# A helical minibinder against a clostridial DUF2634 protein

The target was a DUF2634 domain-containing protein from Clostridium, and the sequence used may be a single domain of it.

Target sequence: MSIDLLFAKDLKLNYSGDIVLVTQVESKRQSIVLRLKTRKGSNMFHPDYGNDLYSMISDNITELWLKKAMSYVKECIEQDDTVIVKSIDSSFENEKRTVNFYIKYYLSEYGIEDSLDWGEEIG

The site centred on a target helix running through Leu64, Lys67, Lys68, Ser71, Tyr72, Lys74, Glu75 and Glu78, together with a neighbouring loop and strand. It offered many charges and a few hydrophobic patches.

The starting binder had 89 residues: DLSWYIPLLGPIYRAALEELEANPKVSDKKKKKVRKEFKKVYKEGRKEMKKADRESKKKGRSRRKQNKIAVKIIDKVVDKFEKILKAAN

Backbone model:
Amino acid sequence: MSIDLLFAKDLKLNYSGDIVLVTQVESKRQSIVLRLKTRKGSNMFHPDYGNDLYSMISDNITELWLKKAMSYVKECIEQDDTVIVKSIDSSFENEKRTVNFYIKYYLSEYGIEDSLDWGEEIG
Amino acid sequence: DLSWYIPLLGPIYRAALEELEANPKVSDKKKKKVRKEFKKVYKEGRKEMKKADRESKKKGRSRRKQNKIAVKIIDKVVDKFEKILKAAN
Repeated sequence: MSIDLLFAKDLKLNYSGDIVLVTQVESKRQSIVLRLKTRKGSNMFHPDYGNDLYSMISDNITELWLKKAMSYVKECIEQDDTVIVKSIDSSFENEKRTVNFYIKYYLSEYGIEDSLDWGEEIG
Repeated sequence: DLSWYIPLLGPIYRAALEELEANPKVSDKKKKKVRKEFKKVYKEGRKEMKKADRESKKKGRSRRKQNKIAVKIIDKVVDKFEKILKAAN
């Protein structure tokens, strides 16, 4: 038994019954959040990196707006070929001017599903 | 992949209809005309998405490419609904 297994007490089992380190899953989750928070085009070396959602921040937020935003979120996340979006639910909190996305995704590198609550203040 | 986006077109169409019906500034006669325009936009968008799906399978397009194509179609459909809603006011 390697010493790495002894320190990896927070283990998950994937769909195949194999062991996945929680730290690897969390690192990927943080990478997804960073991509979602980055305005597409702001990195001149990687102009396709990021989220087009920020092109919509001056618009009125409606159910049409939310459905369009969901398509941007999926496209953004799947710029990483190892992440497959399964579902997105969206809502708008009028009092806080915040959009919220609940995203279920599959990490092909690890064979595991994970989820993310992500919110962004508009305006 | 494009198959993820096809089911989204229904909720988009319903959202546009709900926004129209909730608008007190639009007469019942005008709402009837706009419903016909919305149905046309929905049908055209659905046809375009399905055509893109078939073409993507034929050409072996990557998931990234398919997502970009799908987003452009969604943008076009939503833009058409929004322009019609604005013009109806």

Its first and third helices lay against the site. Each round edited the best binder so far, called the reference. All structures and binding effects here were computed, and only experiments could confirm them.

## Around target Leu64, Lys67 and Tyr72

Round 1 tried Ala16→Pro + Glu19→Arg in the binder's first helix. Ala16 rested on target Leu64, while Glu19 only grazed target Thr62 and Leu64. The variant ranked far worse and could not be placed reliably. Proline lacks the backbone NH that a helix needs, making it a likely culprit, though the charge reversal may also have mattered.

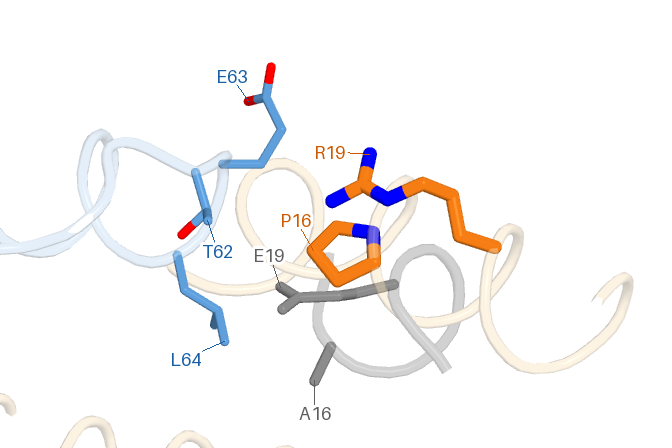
Ala16→Pro + Glu19→Arg on the reference pose, with old side chains gray, new ones orange and target Thr62, Glu63 and Leu64 blue. These views use one predicted model apiece and draw its polar contacts as dashes; a bond that most other predictions lack is treated as absent in the text.

Round 2 paired Glu19→Tyr + Asp75→Asn. Glu19 was peripheral, whereas Asp75, in the third helix, touched target Lys68 and Tyr72 and hydrogen-bonded to the tyrosine. Predicted affinity fell sharply, and no dependable binding mode emerged. Removing two acids may have hurt beside a lysine-rich helix.

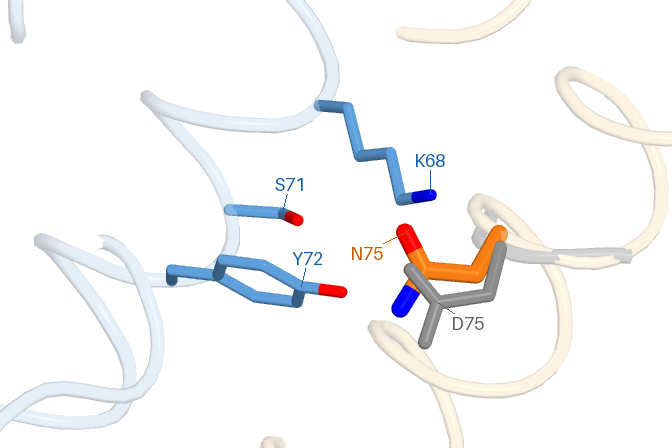
Asp75→Asn on the reference pose, beside target Lys68, Ser71 and Tyr72.

Round 3 combined Leu8→Ser + Ala15→His + Glu19→Lys. Leu8 lay against target Lys67, and Ala15 against target Glu63 and Leu64, near the spot Glu19 brushed. The calculation strongly disfavored the variant and left its position uncertain. Serine plausibly gave up hydrophobic cover of the lysine's carbon chain, but the edits could not be separated.

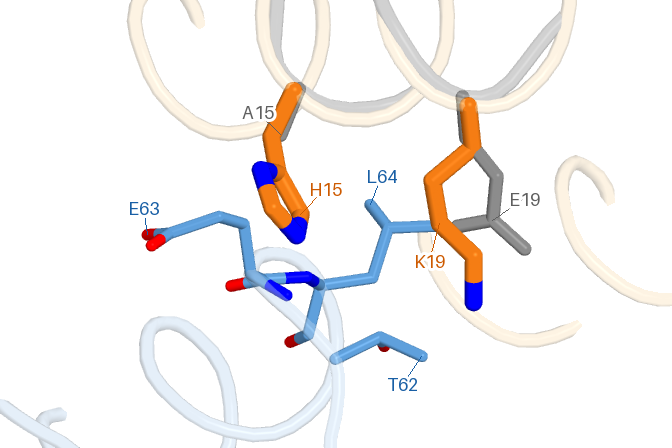
Ala15→His + Glu19→Lys on the reference pose, near target Thr62, Glu63 and Leu64.

## Along target Lys67, Ser71 and Lys74

Round 4 brought Tyr5→Phe + Pro11→Glu, both in the first helix. Tyr5 leaned on target Ser71 and Lys74, and Pro11 on target Lys67. This design ranked better and became the reference.

Phe5 kept the same partners, Glu11 added a salt bridge to target Lys67, and binder Leu8 reached target Ser71. Binder Asn67 lost its hydrogen bond to target Lys74, and binder Asp75 its contact with target Lys68. Charge pairing or a more regular helix without proline could explain the gain, though neither edit was tested alone.

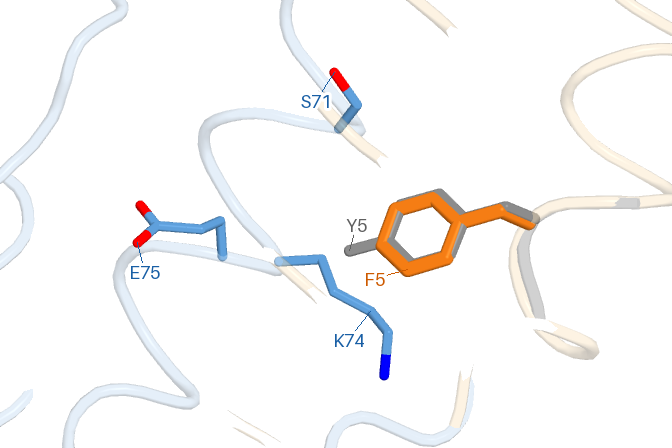
Tyr5→Phe beside target Ser71, Lys74 and Glu75.

Round 5 made Phe5→Tyr + Ala15→Leu + Ile74→Asn. Phe5 touched target Ser71 and Lys74, Ala15 target Glu63 and Leu64, and third-helix Ile74 target Ser71. The ranking hardly moved, so the reference stayed. Tyr5 held the same contacts, Leu15 traded target Leu64 for Lys67, and Asn74 only skimmed the surface. The two contacts lost in round 4 returned while others slipped, so gains may have offset losses.

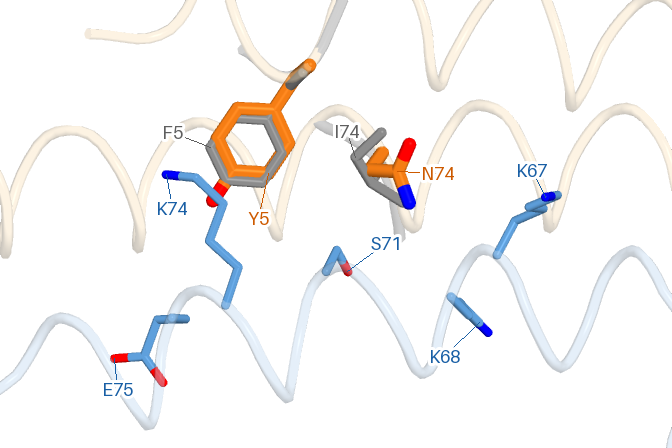
Phe5→Tyr + Ile74→Asn with target Lys67, Lys68, Ser71, Lys74 and Glu75.

Round 6 tested Glu11→Phe + Phe81→Ile. Glu11 was paired with target Lys67, and third-helix Phe81 touched target Leu64. The edits were predicted to destabilize the complex greatly, leaving no trustworthy arrangement. A large ring may have fitted poorly at position 11, or the smaller residue at 81 may have disturbed the binder's own packing.

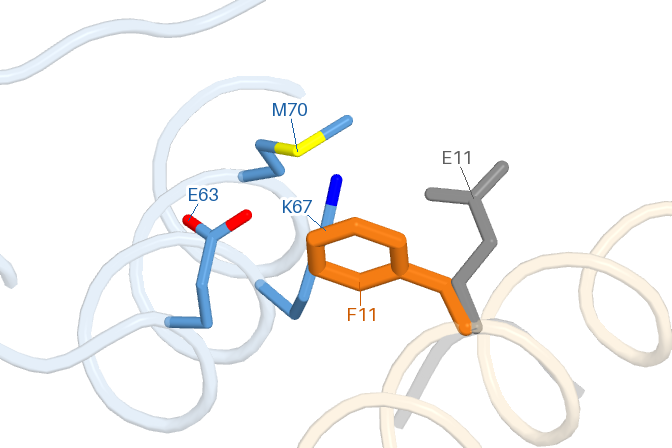
Glu11→Phe on the reference pose, near target Glu63, Lys67 and Met70.

In round 7 the edits were Phe5→Gln + Glu82→Leu. Phe5 covered target Ser71 and Lys74, while third-helix Glu82 had only a glancing contact with target Leu64. Predicted affinity was essentially unchanged, and neither edit was kept. Gln5 retained just the lysine, and Leu82 settled on target Leu64 as binder Phe81 left it. Binder Asp75 also gained a salt bridge to target Lys68. An aromatic ring at position 5 seemed dispensable in this combination.

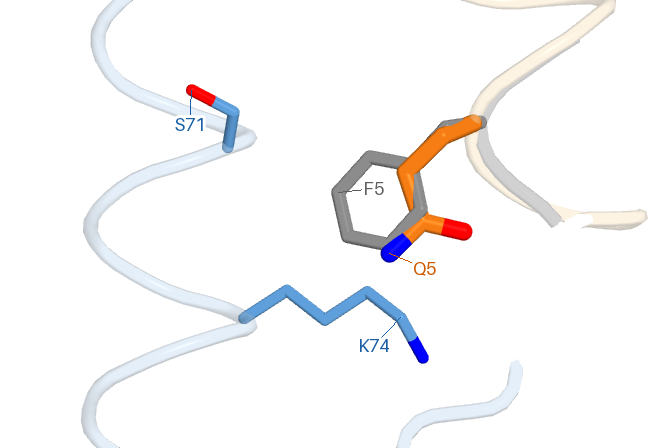
Phe5→Gln beside target Ser71 and Lys74.

## Where the binder's helices flank target Lys67 and Lys68

Round 8 introduced Pro7→Asp + Ile12→Val + Val78→Ile. In the first helix, Pro7 had no lasting target contact and Ile12 touched target Lys67. In the third, Val78 touched target Lys68. Predicted affinity rose, and all three edits were carried forward.

Asp7 stayed clear of the target, Val12 kept its partner, and the longer Ile78 spanned target Leu64 and Lys68. Binder Trp4 gained target Met70 but lost its hydrogen bond to the backbone of target Lys86, while binder Ile74 and Phe81 loosened their contacts. A subtly better fit or the removal of another helical proline may have helped.

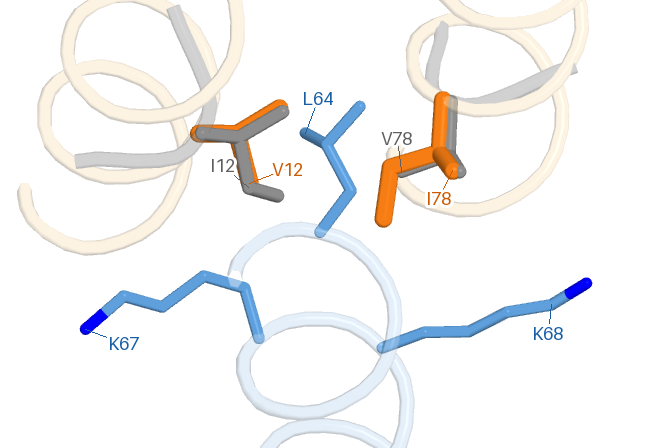
Val78→Ile + Ile12→Val with target Leu64, Lys67 and Lys68.

Round 9 tried Glu11→Gln + Phe81→Val. Glu11 held the salt bridge to target Lys67, and Phe81 now only brushed target Leu64. The variant ranked level with the reference and was set aside. Gln11 hydrogen-bonded to the lysine, and Val81 met target Leu64 as binder Ala16 and Ile78 withdrew from it. A neutral partner apparently sufficed for target Lys67, perhaps helped by a new salt bridge from binder Asp79 to target Lys68.

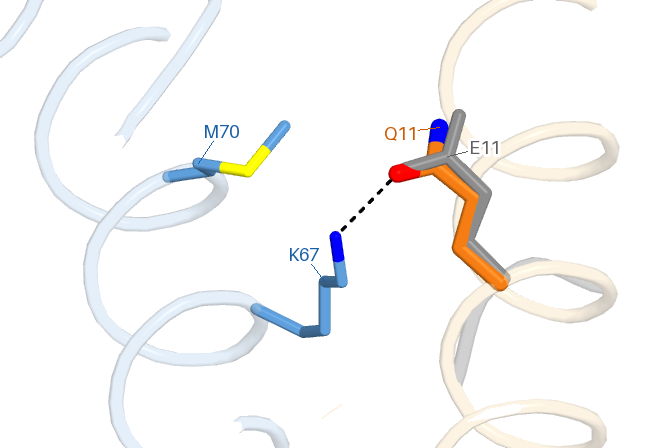
Glu11→Gln near target Lys67 and Met70.

Round 10 combined Phe5→Thr + Glu11→Lys, replacing the ring over target Ser71 and Lys74 and the acid paired with target Lys67. The design ranked far lower, with no convincing placement. Repulsion between binder Lys11 and target Lys67 was a natural explanation, although threonine is also short and a poor helix former.

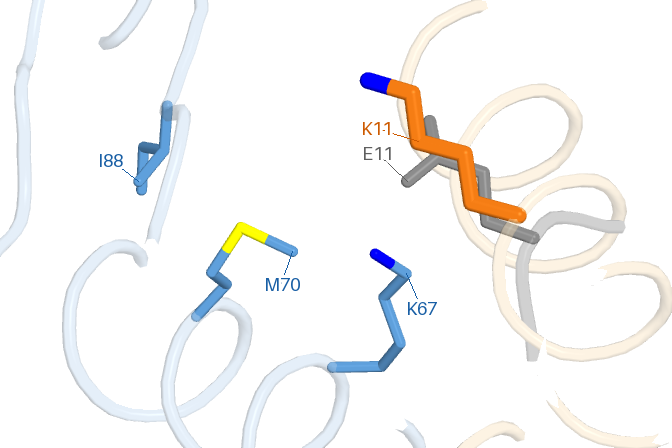
Glu11→Lys with target Lys67, Met70 and Ile88.

Round 11 made Leu8→Met + Arg14→Asn + Ala15→Lys along the first helix. Leu8 by now nestled among target Lys67, Met70 and Ser71, Arg14 had no steady partner, and Ala15 faced target Glu63 and Leu64. Computed affinity dropped steeply, and the binding mode became uncertain. As in round 3, positions 8 and 15 changed together, so either a poorer fit at 8 or a bulky polar group at 15 could have been responsible.

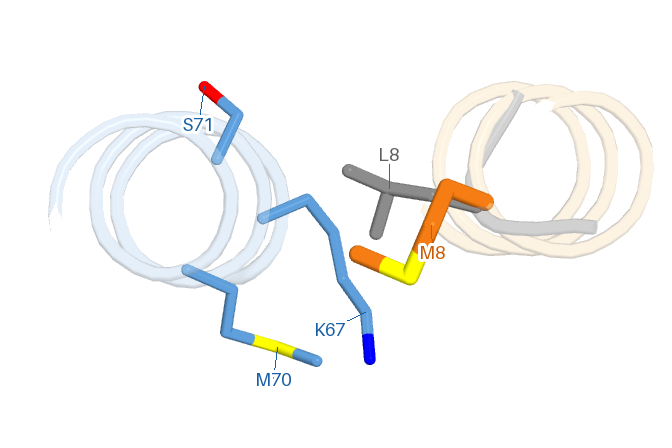
Leu8→Met on the reference pose, among target Lys67, Met70 and Ser71.

Round 12 tested Glu11→Met + Glu19→Arg + Leu85→Phe. Glu11 bridged to target Lys67, while Glu19 and third-helix Leu85 lay at the fringe of target Leu64. The calculation heavily disfavored this set. The binder shifted, leaving Met11 faintly touching target Leu11 and the other new residues without steady partners. Binder Leu8 lost target Met70, and binder Ala15 and Ala16 lost target Leu64. The added positive charge may have contributed, since every variant that replaced Glu19 fared badly, though always alongside other edits.

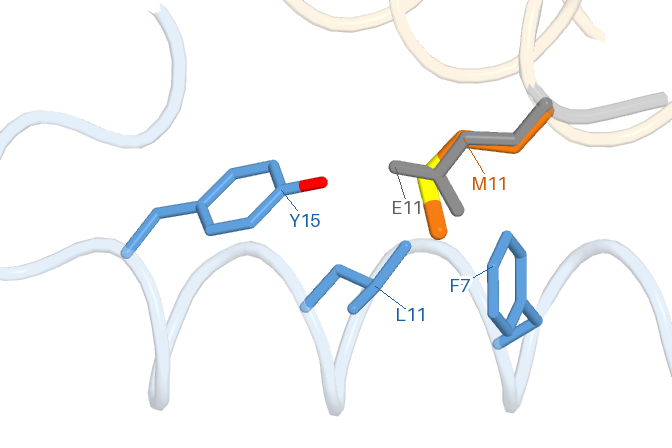
Glu11→Met, with the old binder laid onto the new pose near target Phe7, Leu11 and Tyr15.

## The outer surface and the rim

Round 13 paired Arg14→Gln + Lys51→Ala, in the first and second helices, where neither residue had a steady target contact. The ranking was much the same, and the reference stood. Both replacements also stayed off the target, which probably explained the indifference.

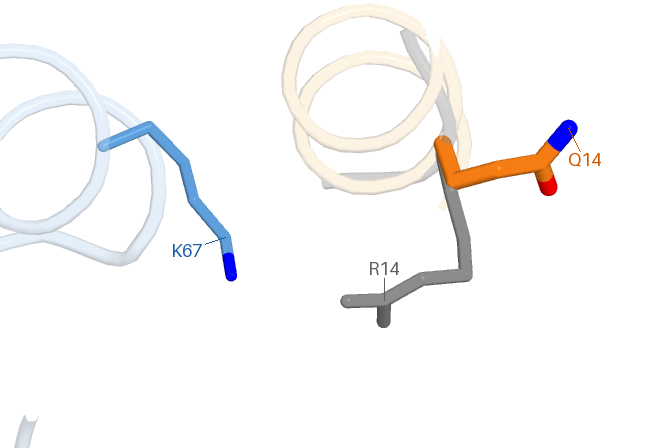
Arg14→Gln with target Lys67.

Round 14 used Arg14→Gln + Ile78→Val. Arg14 was free of the target, whereas Ile78 spanned target Leu64 and Lys68. Predicted affinity held steady, and the edits were dropped. Val78 kept only the lysine, which binder Asp75 and Asp79 now also engaged. This suggested that isoleucine's extra reach did not by itself account for the gain in round 8.

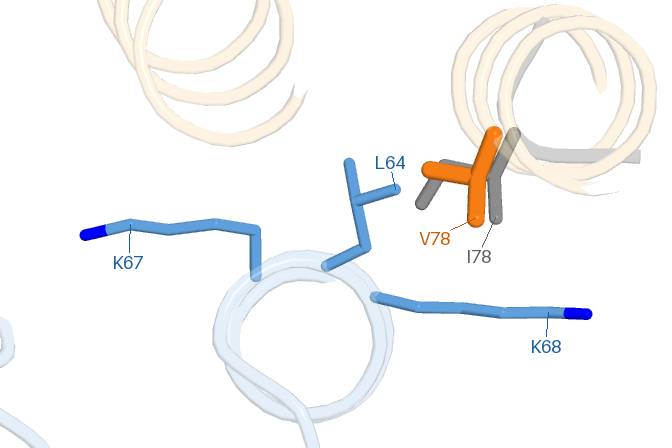
Ile78→Val beside target Leu64, Lys67 and Lys68.

Round 15 tried Phe5→Tyr + Lys39→Arg. Phe5 lay on target Ser71 and Lys74, and second-helix Lys39 had no regular partner. The calculation showed no clear preference, so the reference remained. Tyr5 kept only the lysine, and Arg39 stayed off the interface. The hydroxyl seemed to matter little, which pointed to Pro11→Glu as the likelier source of the gain in round 4.

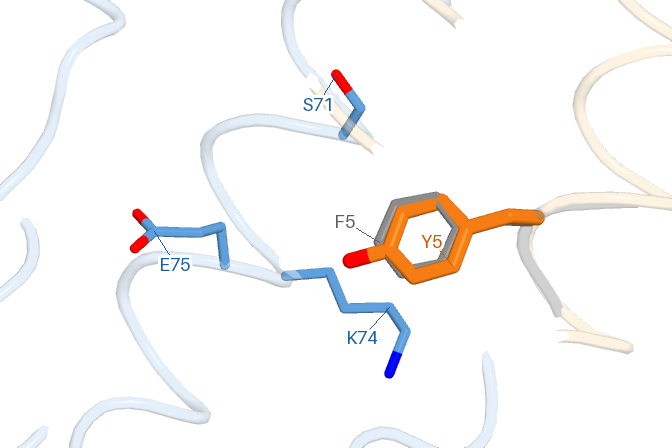
Phe5→Tyr near target Ser71, Lys74 and Glu75.

## The loop and strand beyond target Glu78

Round 16 combined Phe5→Leu + Arg63→Lys + Leu85→Phe. Phe5 touched target Ser71 and Lys74, and Leu85 grazed target Leu64. Third-helix Arg63 formed a salt bridge with target Glu78, lay against target Ile84 and hydrogen-bonded to the backbone of target Asp81 and Val83.

The variant ranked much worse and found no reliable position. Lysine keeps the charge but lacks arginine's broad guanidinium group, so it probably could not sustain that network. Leu85→Phe also appeared in round 12, however, and remained a suspect.

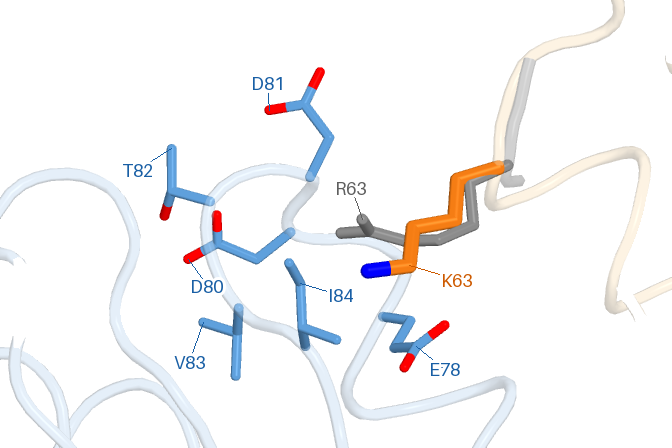
Arg63→Lys on the reference pose, with target Glu78 and Asp80 through Ile84.

Round 17 made Glu11→Ala + Arg64→Lys. Glu11 paired with target Lys67, while third-helix Arg64 rested on target Gln79 and hydrogen-bonded to its backbone. The complex was predicted to be about as stable as before, and the reference was retained. Ala11 still touched the lysine, and Lys64 merely brushed target Asp48. Neither lost polar interaction seemed essential, so the benefit at position 11 may have come largely from removing proline.

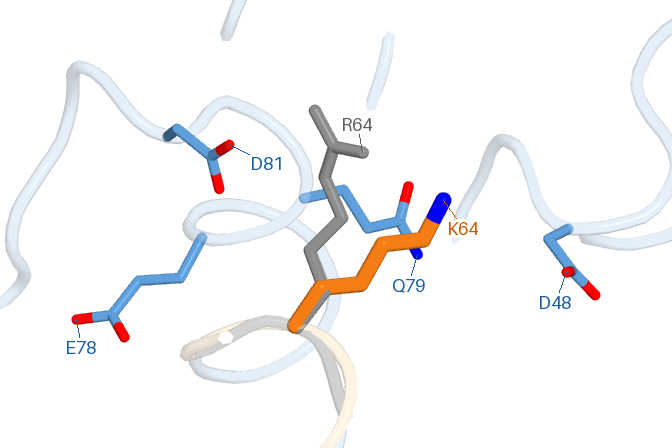
Glu11→Ala + Arg64→Lys, seen at binder position 64 with target Asp48, Glu78, Gln79 and Asp81.

## What this target wants

The best design was the one from round 8, carrying Tyr5→Phe + Pro7→Asp + Pro11→Glu + Ile12→Val + Val78→Ile. It ranked far better than the start, with a confidently predicted interface.

Final sequence: DLSWFIDLLGEVYRAALEELEANPKVSDKKKKKVRKEFKKVYKEGRKEMKKADRESKKKGRSRRKQNKIAVKIIDKVIDKFEKILKAAN

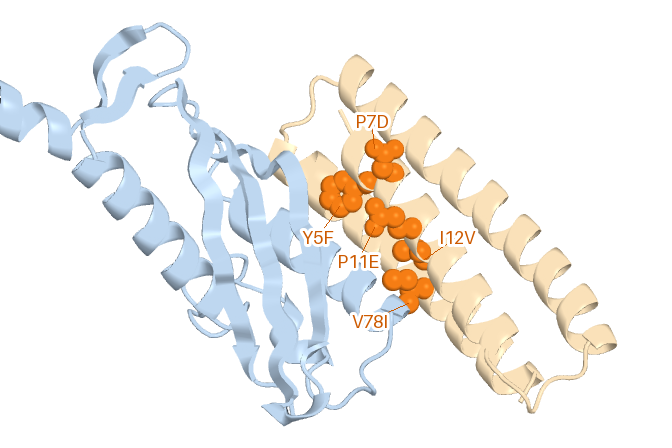
The final complex, with the target pale blue, the binder pale orange and side chains that differ from the start as orange spheres.

On the binder's first helix, the predictions favored hydrophobic cover for target Leu64, Met70 and the carbon chains of Lys67 and Lys74, supplied by Trp4, Phe5, Leu8, Val12, Ala15 and Ala16. Position 5 also accepted tyrosine or glutamine, and position 15 leucine. Position 11 suited glutamate, glutamine or alanine.

On the third helix, the favored design placed Arg63 against target Glu78 and the nearby backbone, Asn67 on target Glu78, Lys68 on target Asp48 and Asp75 on target Tyr72. Val71 and isoleucine or valine at 78 added nonpolar contact. Most of these positions were never varied, so their roles rested on the modelled structure.

The calculations argued against proline in the first helix, lysine or large hydrophobic residues at 11, histidine or lysine at 15, phenylalanine at 85, and replacing Leu8, Glu19, Arg63 or Asp75. Because edits always came in groups, these were cautions about combinations, with no single residue shown to be the cause.